The target is a cyclodeaminase/cyclohydrolase domain-containing protein from a bony vertebrate, possibly a single domain of it. Its binding site is a largely helical, hydrophobic surface with some polar residues, and the binder is a 72-residue miniprotein that initially meets it through its second helix. All structures and outcomes here are computed predictions, not measurements.

Target sequence: MVGQMTYGKRQFETLDGVMRRLIPPFHQAMDDLLQMVDADASAFNSYMAALKMPKNTAEEKQRRDAAMQDGLRQALAVPEALAGRISALWPHLKEMVVHGNISCKSDAQVAAKALEAAAFGAYYNILTNLRDVSDEAFRTATHRRASALLQEAKDGAAAVLHAAEGRS

Starting binder, the first reference against which mutants are compared: MSERLRRAAREFARRLRRAIERLEERAEGGPEGLSSPDLFDLAVTGFILAYLILLVGAVEAEEERRRRRRRS

In silico complex, binder last:
């Protein structure tokens, strides 16, 4: 007989109905986060390796510049993915505040501010790397998406805090 | 049931420790001053904190519910 595997939703089966819907998405995002930390380190290493490439001939400069731009684009994808995961969590967190156990109200309030701070870090990480991207259309599009994700986090955290105040 | 939640919390604590160690390694090896890796580390830290708060809250709520049921 296969032993009981406690992945995802099964390890949360004893929580109330609201929490059973809310914790698994956060758990999945946490699993994805560990992969994102590895991907961020890999992108940083790739960019640093590109900086060390030969730059004496025109062909060498071209290869080095192309590798540096590839590294920057690789690095930008990671914080944007993280911000996207955060953006997907706001409806779940708001539902927890509106329908969940009132004793968890302050947990949700603090978690909302922590999650907004995470989106803030992702946004400025993107902006810092975007300075060196040469493709102007890519820079503009990426800045627009990053700005939208940060605004969603600001609105999401505010909505959670407002809903918590209504339950006091 | 409570044991499954504790096991899940221990697994996430181990994952959190590994993530923090990686963040510390990046910060020590990164460029001078606050850098792109430092800003990513802030993002990861904020997310981990939020998750931990919610998980602990869920465990506490379940323990309280069990105490109430036993009194009846």
């Amino acid at each position: 007989m296969v032993g009981q595997m406690t992945y995802g939703k099964r390890q949360f089966e004893t929580l109330d109905g609201v929490m059973r819907r809310l914790i698994p998405p956060f758990h999945q995002a946490m699993d994805d986060l560990l992969q994102m930390v590895d991907a961020d380190a890999s992108a940083f290493n790739s960019y640093m390796a590109a900086l060390k490439m030969p730059k004496n001939t025109a062909e060498e400069k071209q290869r080095r510049d192309a590798a540096m731009q590839d590294g920057l684009r690789q690095a930008l994808a990671v914080p944007e993915a993280l911000a996207g995961r955060i953006s997907a969590l706001w409806p779940h967190l708001k539902e927890m505040v509106v329908h969940g156990n009132i004793s968890c109200k302050s947990d949700a309030q603090v978690a909302a501010k922590a999650l907004e701070a995470a989106a803030f870090g992702a946004y400025y990480n993107i902006l810092t790397n975007l300075r060196d991207v040469s493709d102007e259309a890519f820079r503009t599009a990426t800045h627009r998406r990053a700005s939208a994700l940060l605004q969603e986090a600001k609105d999401g955290a505010a909505a959670v805090l407002h809903a918590a105040e209504g339950r006091s | 049931m409570s044991e499954r939640l504790r096991r899940a919390a221990r697994e996430f604590a181990r994952r959190l420790r590994r993530a923090i160690e990686r963040l510390e390694e990046r910060a020590e090896g990164g460029p001078e001053g606050l850098s792109s890796p430092d800003l990513f580390d802030l993002a990861v830290t904020g997310f981990i904190l939020a998750y931990l708060i919610l998980l602990v809250g869920a465990v506490e709520a379940e323990e309280e519910r069990r105490r109430r049921r036993r009194r009846s």

## Position 43

Changing binder alanine 43 to valine is predicted to diminish binding. The alanine lies against target Ala118, Gly121 and Ala122, whereas the mutant cannot be placed reliably. Such small residues let helices approach closely, probably leaving no room for a branched side chain.

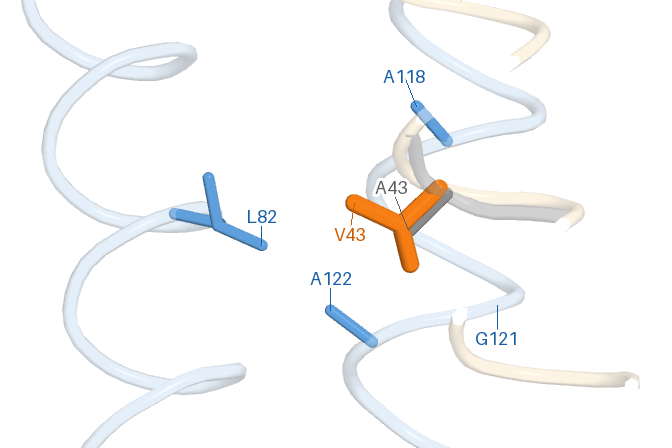
Alanine 43 (old, gray) to valine (new, orange), with target Leu82, Ala118, Gly121 and Ala122 in blue. In every panel, a dashed line is a polar contact in that particular model; the text counts only contacts that most of the models share.

## Positions 50, 51 and 53

This mutant changes alanine 50 to valine, tyrosine 51 to phenylalanine and isoleucine 53 to valine, and predicted affinity decreases. In the reference, Ala50 touches target Ala111 and Leu115, Tyr51 hydrogen-bonds to target His27, and Ile53 meets target Asp107 and Val110. No dependable complex emerges, and no single change can be blamed.

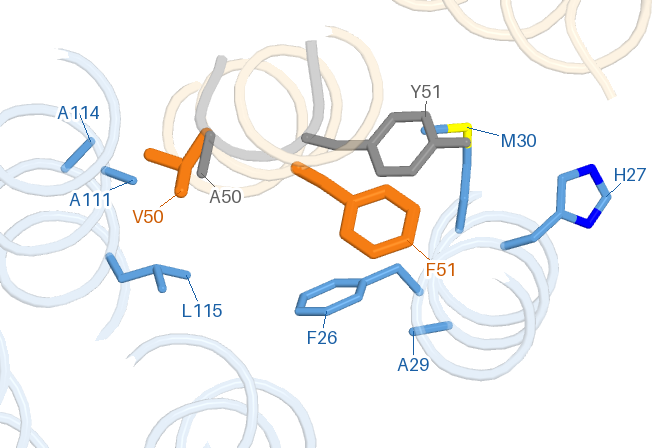
Tyrosine 51 to phenylalanine and alanine 50 to valine, with target Phe26, His27, Ala111 and Leu115.

## Position 18

With arginine 18 changed to alanine, predicted binding is essentially unchanged. Neither side chain makes lasting target contact from this spot on the first helix.

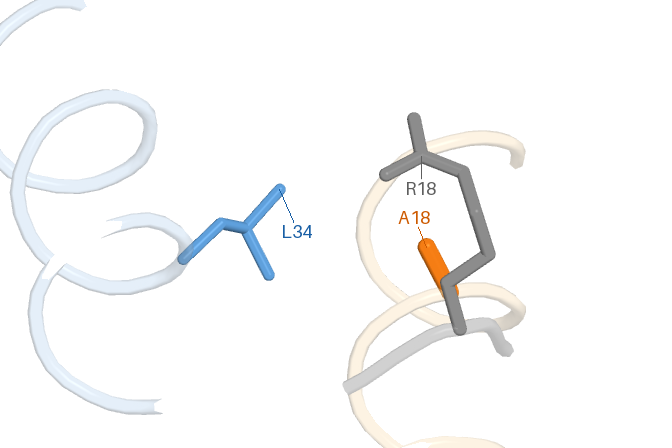
Arginine 18 to alanine, with target Leu34.

## Positions 51, 54 and 58

Changing tyrosine 51 to tryptophan, leucine 54 to proline and alanine 58 to isoleucine leaves predicted affinity about the same. The binder shifts: position 51 gives up its hydrogen bond to target His27 and reaches target Pro25, Ala29 and Leu89. Pro54 retains target Met96 and Ala111, while position 58 trades target Leu15 for Val18 and Asn101. Gains and losses may cancel.

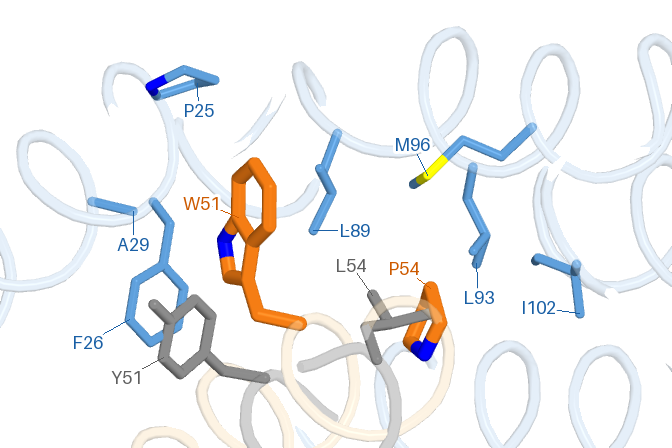
Leucine 54 to proline and tyrosine 51 to tryptophan, with target Phe26, Ala29, Leu89 and Met96.

## Position 59

Changing valine 59 to alanine is predicted to boost binding, and this mutant becomes the reference. Neither residue steadily touches the target. Elsewhere, binder Phe47 gains target Phe26 and binder Phe40 loses target Pro79, which does not clearly explain the improvement.

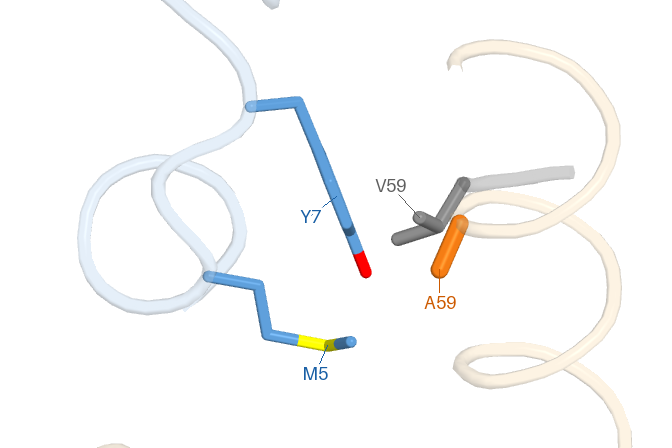
Valine 59 to alanine, with target Met5 and Tyr7.

## Tryptophan at position 48

The mutant with isoleucine 48 changed to tryptophan is expected to be a weaker binder. Isoleucine rests on target Met30 and Leu33, but with tryptophan the binder's placement becomes uncertain. The double ring may be too bulky here.

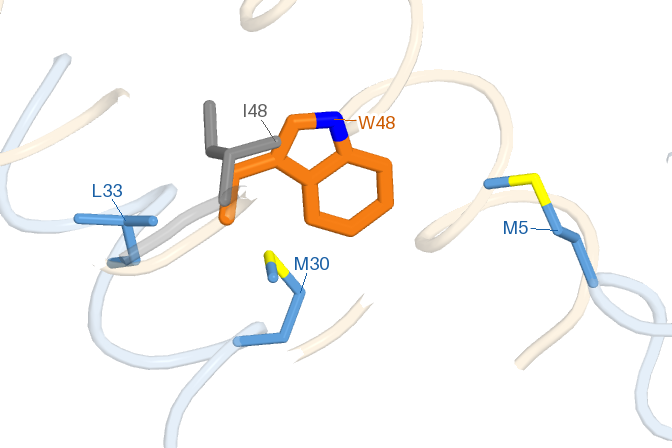
Isoleucine 48 to tryptophan, with target Met5, Met30 and Leu33.

## Position 46

Changing glycine 46 to glutamine has little effect on predicted binding, so glycine stays. It only grazes the target, while glutamine lies against target Ala117 and Ala118. However, the binder moves and its Ser36 loses a hydrogen bond to target Asn125, possibly offsetting the added contact.

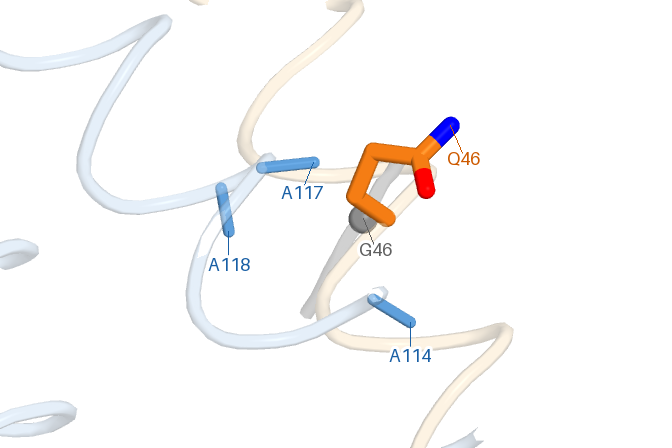
Glycine 46 to glutamine, with target Ala114, Ala117 and Ala118.

## Tyrosine at position 48

When isoleucine 48 changes to tyrosine, predicted binding is reduced. As with tryptophan, no reliable arrangement appears, suggesting that the space beside target Met30 and Leu33 suits an aliphatic side chain better than a large ring.

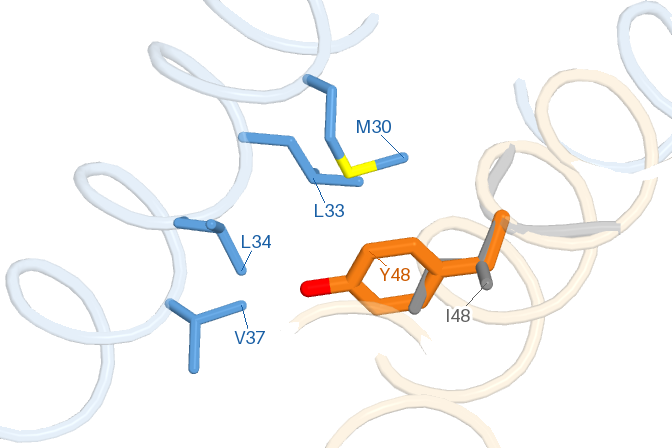
Isoleucine 48 to tyrosine, with target Met30, Leu33, Leu34 and Val37.

## Positions 44, 47 and 53

Together, valine 44 to phenylalanine, phenylalanine 47 to isoleucine and isoleucine 53 to valine are predicted to diminish binding. Binder Val44 touches target Leu33 and Val37, and binder Phe47 fills a hydrophobic pocket including target Leu33, Ile86 and Leu89. Losing that ring could be costly, but the combined changes and an uncertain complex leave the cause open.

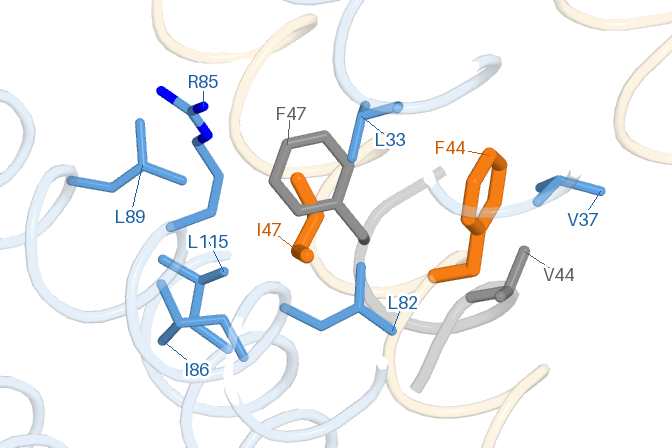
Phenylalanine 47 to isoleucine and valine 44 to phenylalanine, with target Leu33, Val37, Ile86 and Leu89.

## Position 42

Changing leucine 42 to tyrosine leaves predicted binding roughly level, and leucine is kept. It touches target Gly121, whereas tyrosine finds no steady partner as the binder shifts. That contact appears dispensable.

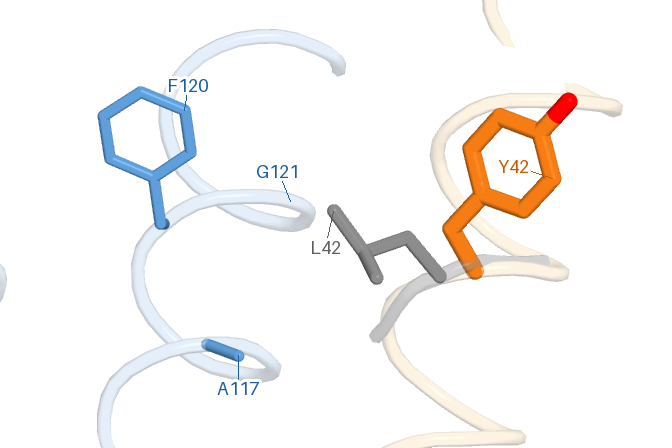
Leucine 42 to tyrosine, with target Ala117, Phe120 and Gly121.

## Position 4

With arginine 4 changed to alanine, predicted affinity holds steady and the reference stands. The binder repositions, but neither version of this first-helix residue consistently engages the target.

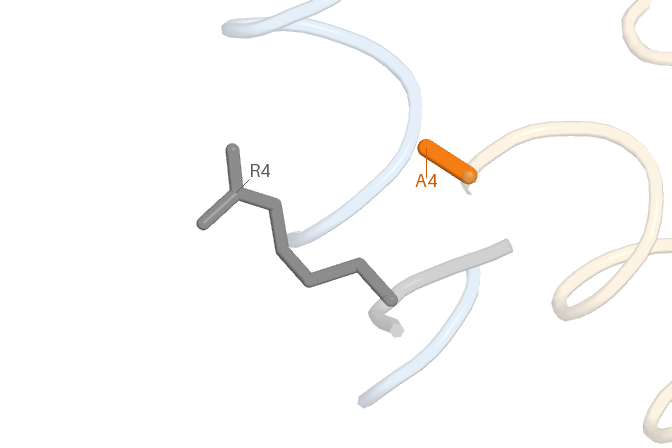
Arginine 4 to alanine, with the old binder overlaid on the new pose.

## Position 37

When proline 37 changes to glutamate, predicted affinity increases, giving a new reference. Neither residue has lasting target contact at this stage, so the benefit may be indirect. The binder's first helix gains contacts: its Arg4 meets target Met30, and its Arg7 forms a salt bridge with target Asp38.

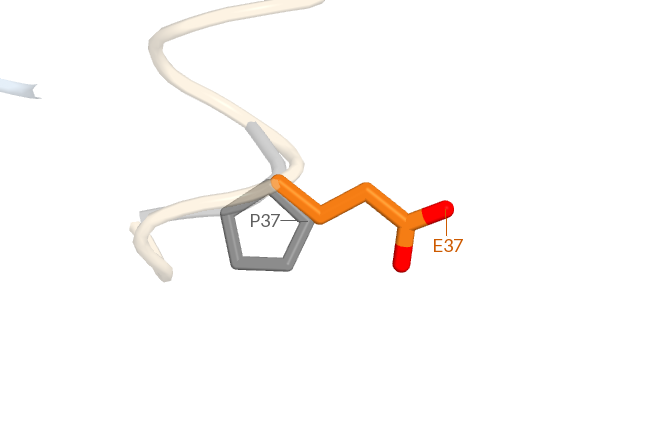
Proline 37 to glutamate, with no target residue near enough to show.

## Positions 12, 47 and 57

This mutant changes phenylalanine 12 to tryptophan, phenylalanine 47 to tyrosine and glycine 57 to valine, and predicted binding is improved. All three carry forward. Binder Trp12 stays off the interface, and Tyr47 keeps a ring against target Leu33, Ile86 and Leu89. Where Gly57 only brushes target Asp107, valine rests against it and also reaches target Met19, Met96 and Cys104. Filling that space plausibly helps, though no mutant tests it alone.

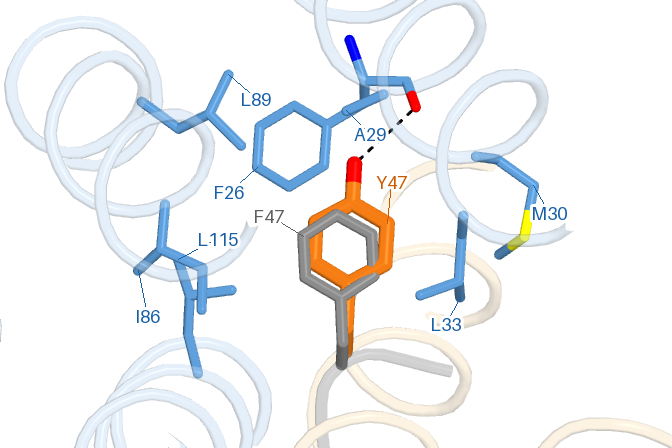
Phenylalanine 47 to tyrosine, with target Ala29, Leu33, Ile86 and Leu89.

## Position 36

Changing serine 36 to arginine decreases predicted affinity. Serine's side chain hydrogen-bonds to target Asn125 and Asn129. Arginine loses both bonds, keeps the backbone bond to Asn125 and adds a salt bridge with target Asp40, apparently a poor trade in this reference.

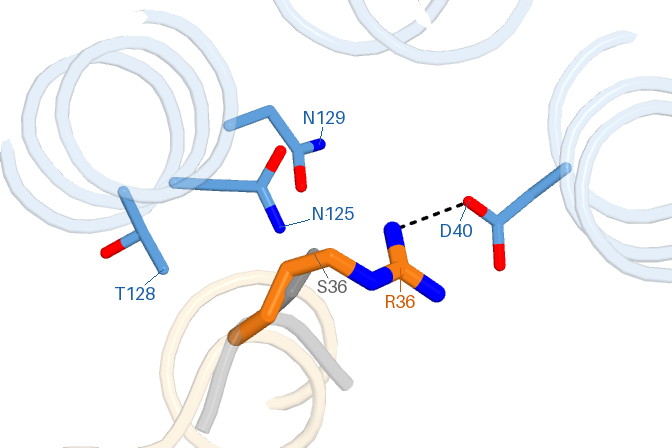
Serine 36 to arginine, with target Asp40, Asn125, Thr128 and Asn129.

## Position 51

With tyrosine 51 changed to valine, the mutant is expected to be a stronger binder and becomes the reference. Tyrosine lies across target Phe26, His27 and Met30; valine keeps Phe26 and meets target Ala29 and Leu89 as the binder shifts. The new seating may explain the gain, although Trp51 reaches these residues too, in a triple mutant with no net benefit.

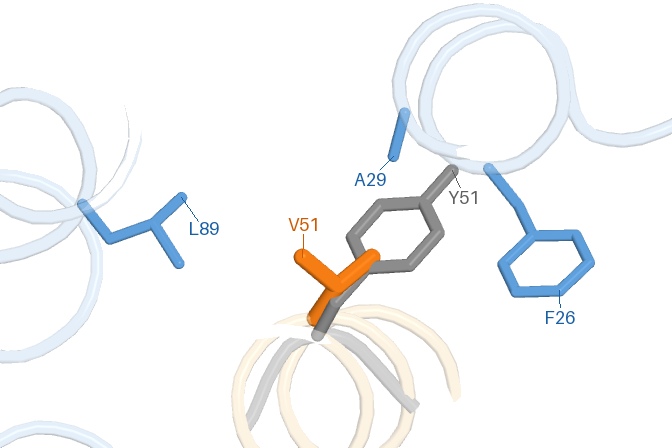
Tyrosine 51 to valine, with the old binder overlaid on the new pose beside target Phe26, Ala29 and Leu89.

## Position 36 with Val51 present

Serine 36 changes to arginine again, and this time predicted binding is about unchanged, so serine remains. Arginine again loses the side-chain hydrogen bonds and touches target Thr128, now without the salt bridge. These contacts do not explain the milder result, which may reflect the binder's altered seating.

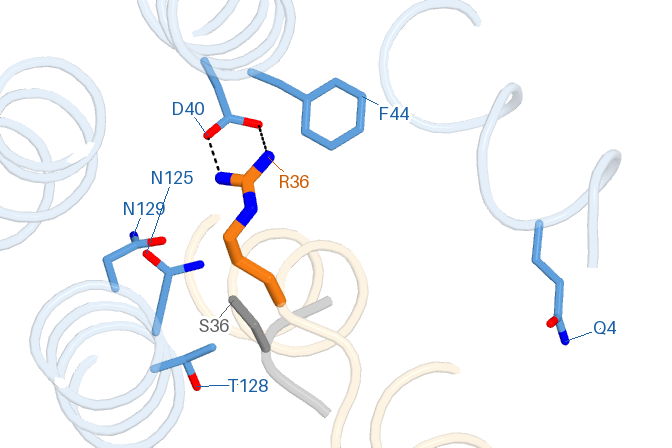
Serine 36 to arginine, with target Gln4, Asp40, Asn125, Thr128 and Asn129.

## Position 22

Changing arginine 22 to lysine makes no appreciable difference to predicted affinity and is not kept. The positive charge is preserved, and neither residue steadily contacts the target from the first helix.

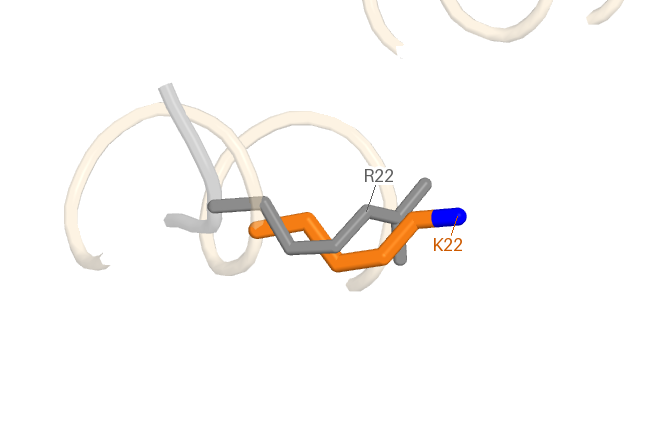
Arginine 22 to lysine, with no target residue close enough to draw.

## Positions 15, 40 and 47

This mutant changes arginine 15 to glutamate, phenylalanine 40 to tyrosine and tyrosine 47 to proline, and predicted affinity decreases sharply. In the reference, Arg15 skims target Gln11, Phe40 nestles against target Met5, Val78 and Leu82, and Tyr47 occupies the hydrophobic pocket. The mutant has no trustworthy placement. Proline removes the aromatic ring and probably disturbs the helix, though the other changes may contribute.

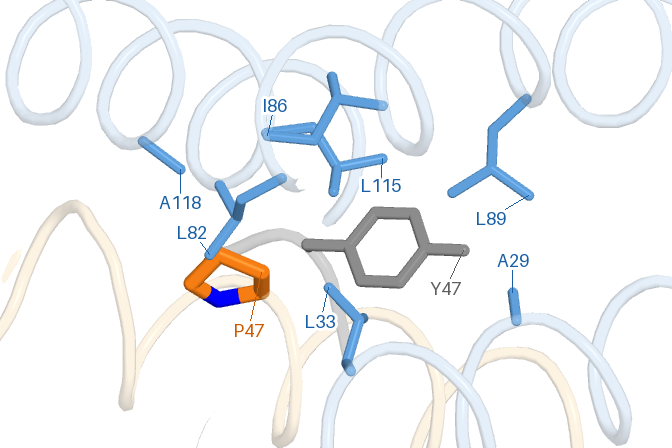
Tyrosine 47 to proline, with target Leu33, Leu82, Ile86 and Leu89.

## The resulting binder

The best design carries Trp12, Glu37, Tyr47, Val51, Val57 and Ala59. Its predicted binding is far better than the starting binder's, and its interface is modelled with confidence.

Final sequence: MSERLRRAAREWARRLRRAIERLEERAEGGPEGLSSEDLFDLAVTGYILAVLILLVVAAEAEEERRRRRRRS

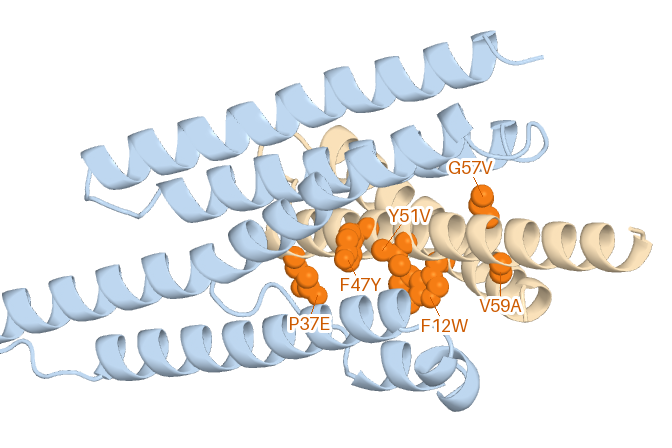
The final complex, with the target in pale blue, the binder in pale orange and changed side chains as orange spheres.

## What the predictions favor

The predictions favor a helix whose hydrophobic face matches the target's contours. Binder position 43 stays small against target Ala118, Gly121 and Ala122, while aromatic rings at 40 and 47 cover target Val78, Leu82, Ile86 and Leu89. Aliphatic side chains suit binder positions 48 and 51, and Ile53, Leu54 and Val57 extend that face toward target Met96 and Val110. At the other end, binder Ser36 hydrogen-bonds to target Asn125 and Asn129, though its advantage over arginine depends on context, and binder Glu37 ultimately bonds to target Thr6.

Positions without direct contact deserve attention too, as Ala59 shows. The predictions argue against valine at 43 and large rings at 48 and, less certainly because those changes come in groups, against replacing the ring at 47 with isoleucine or proline.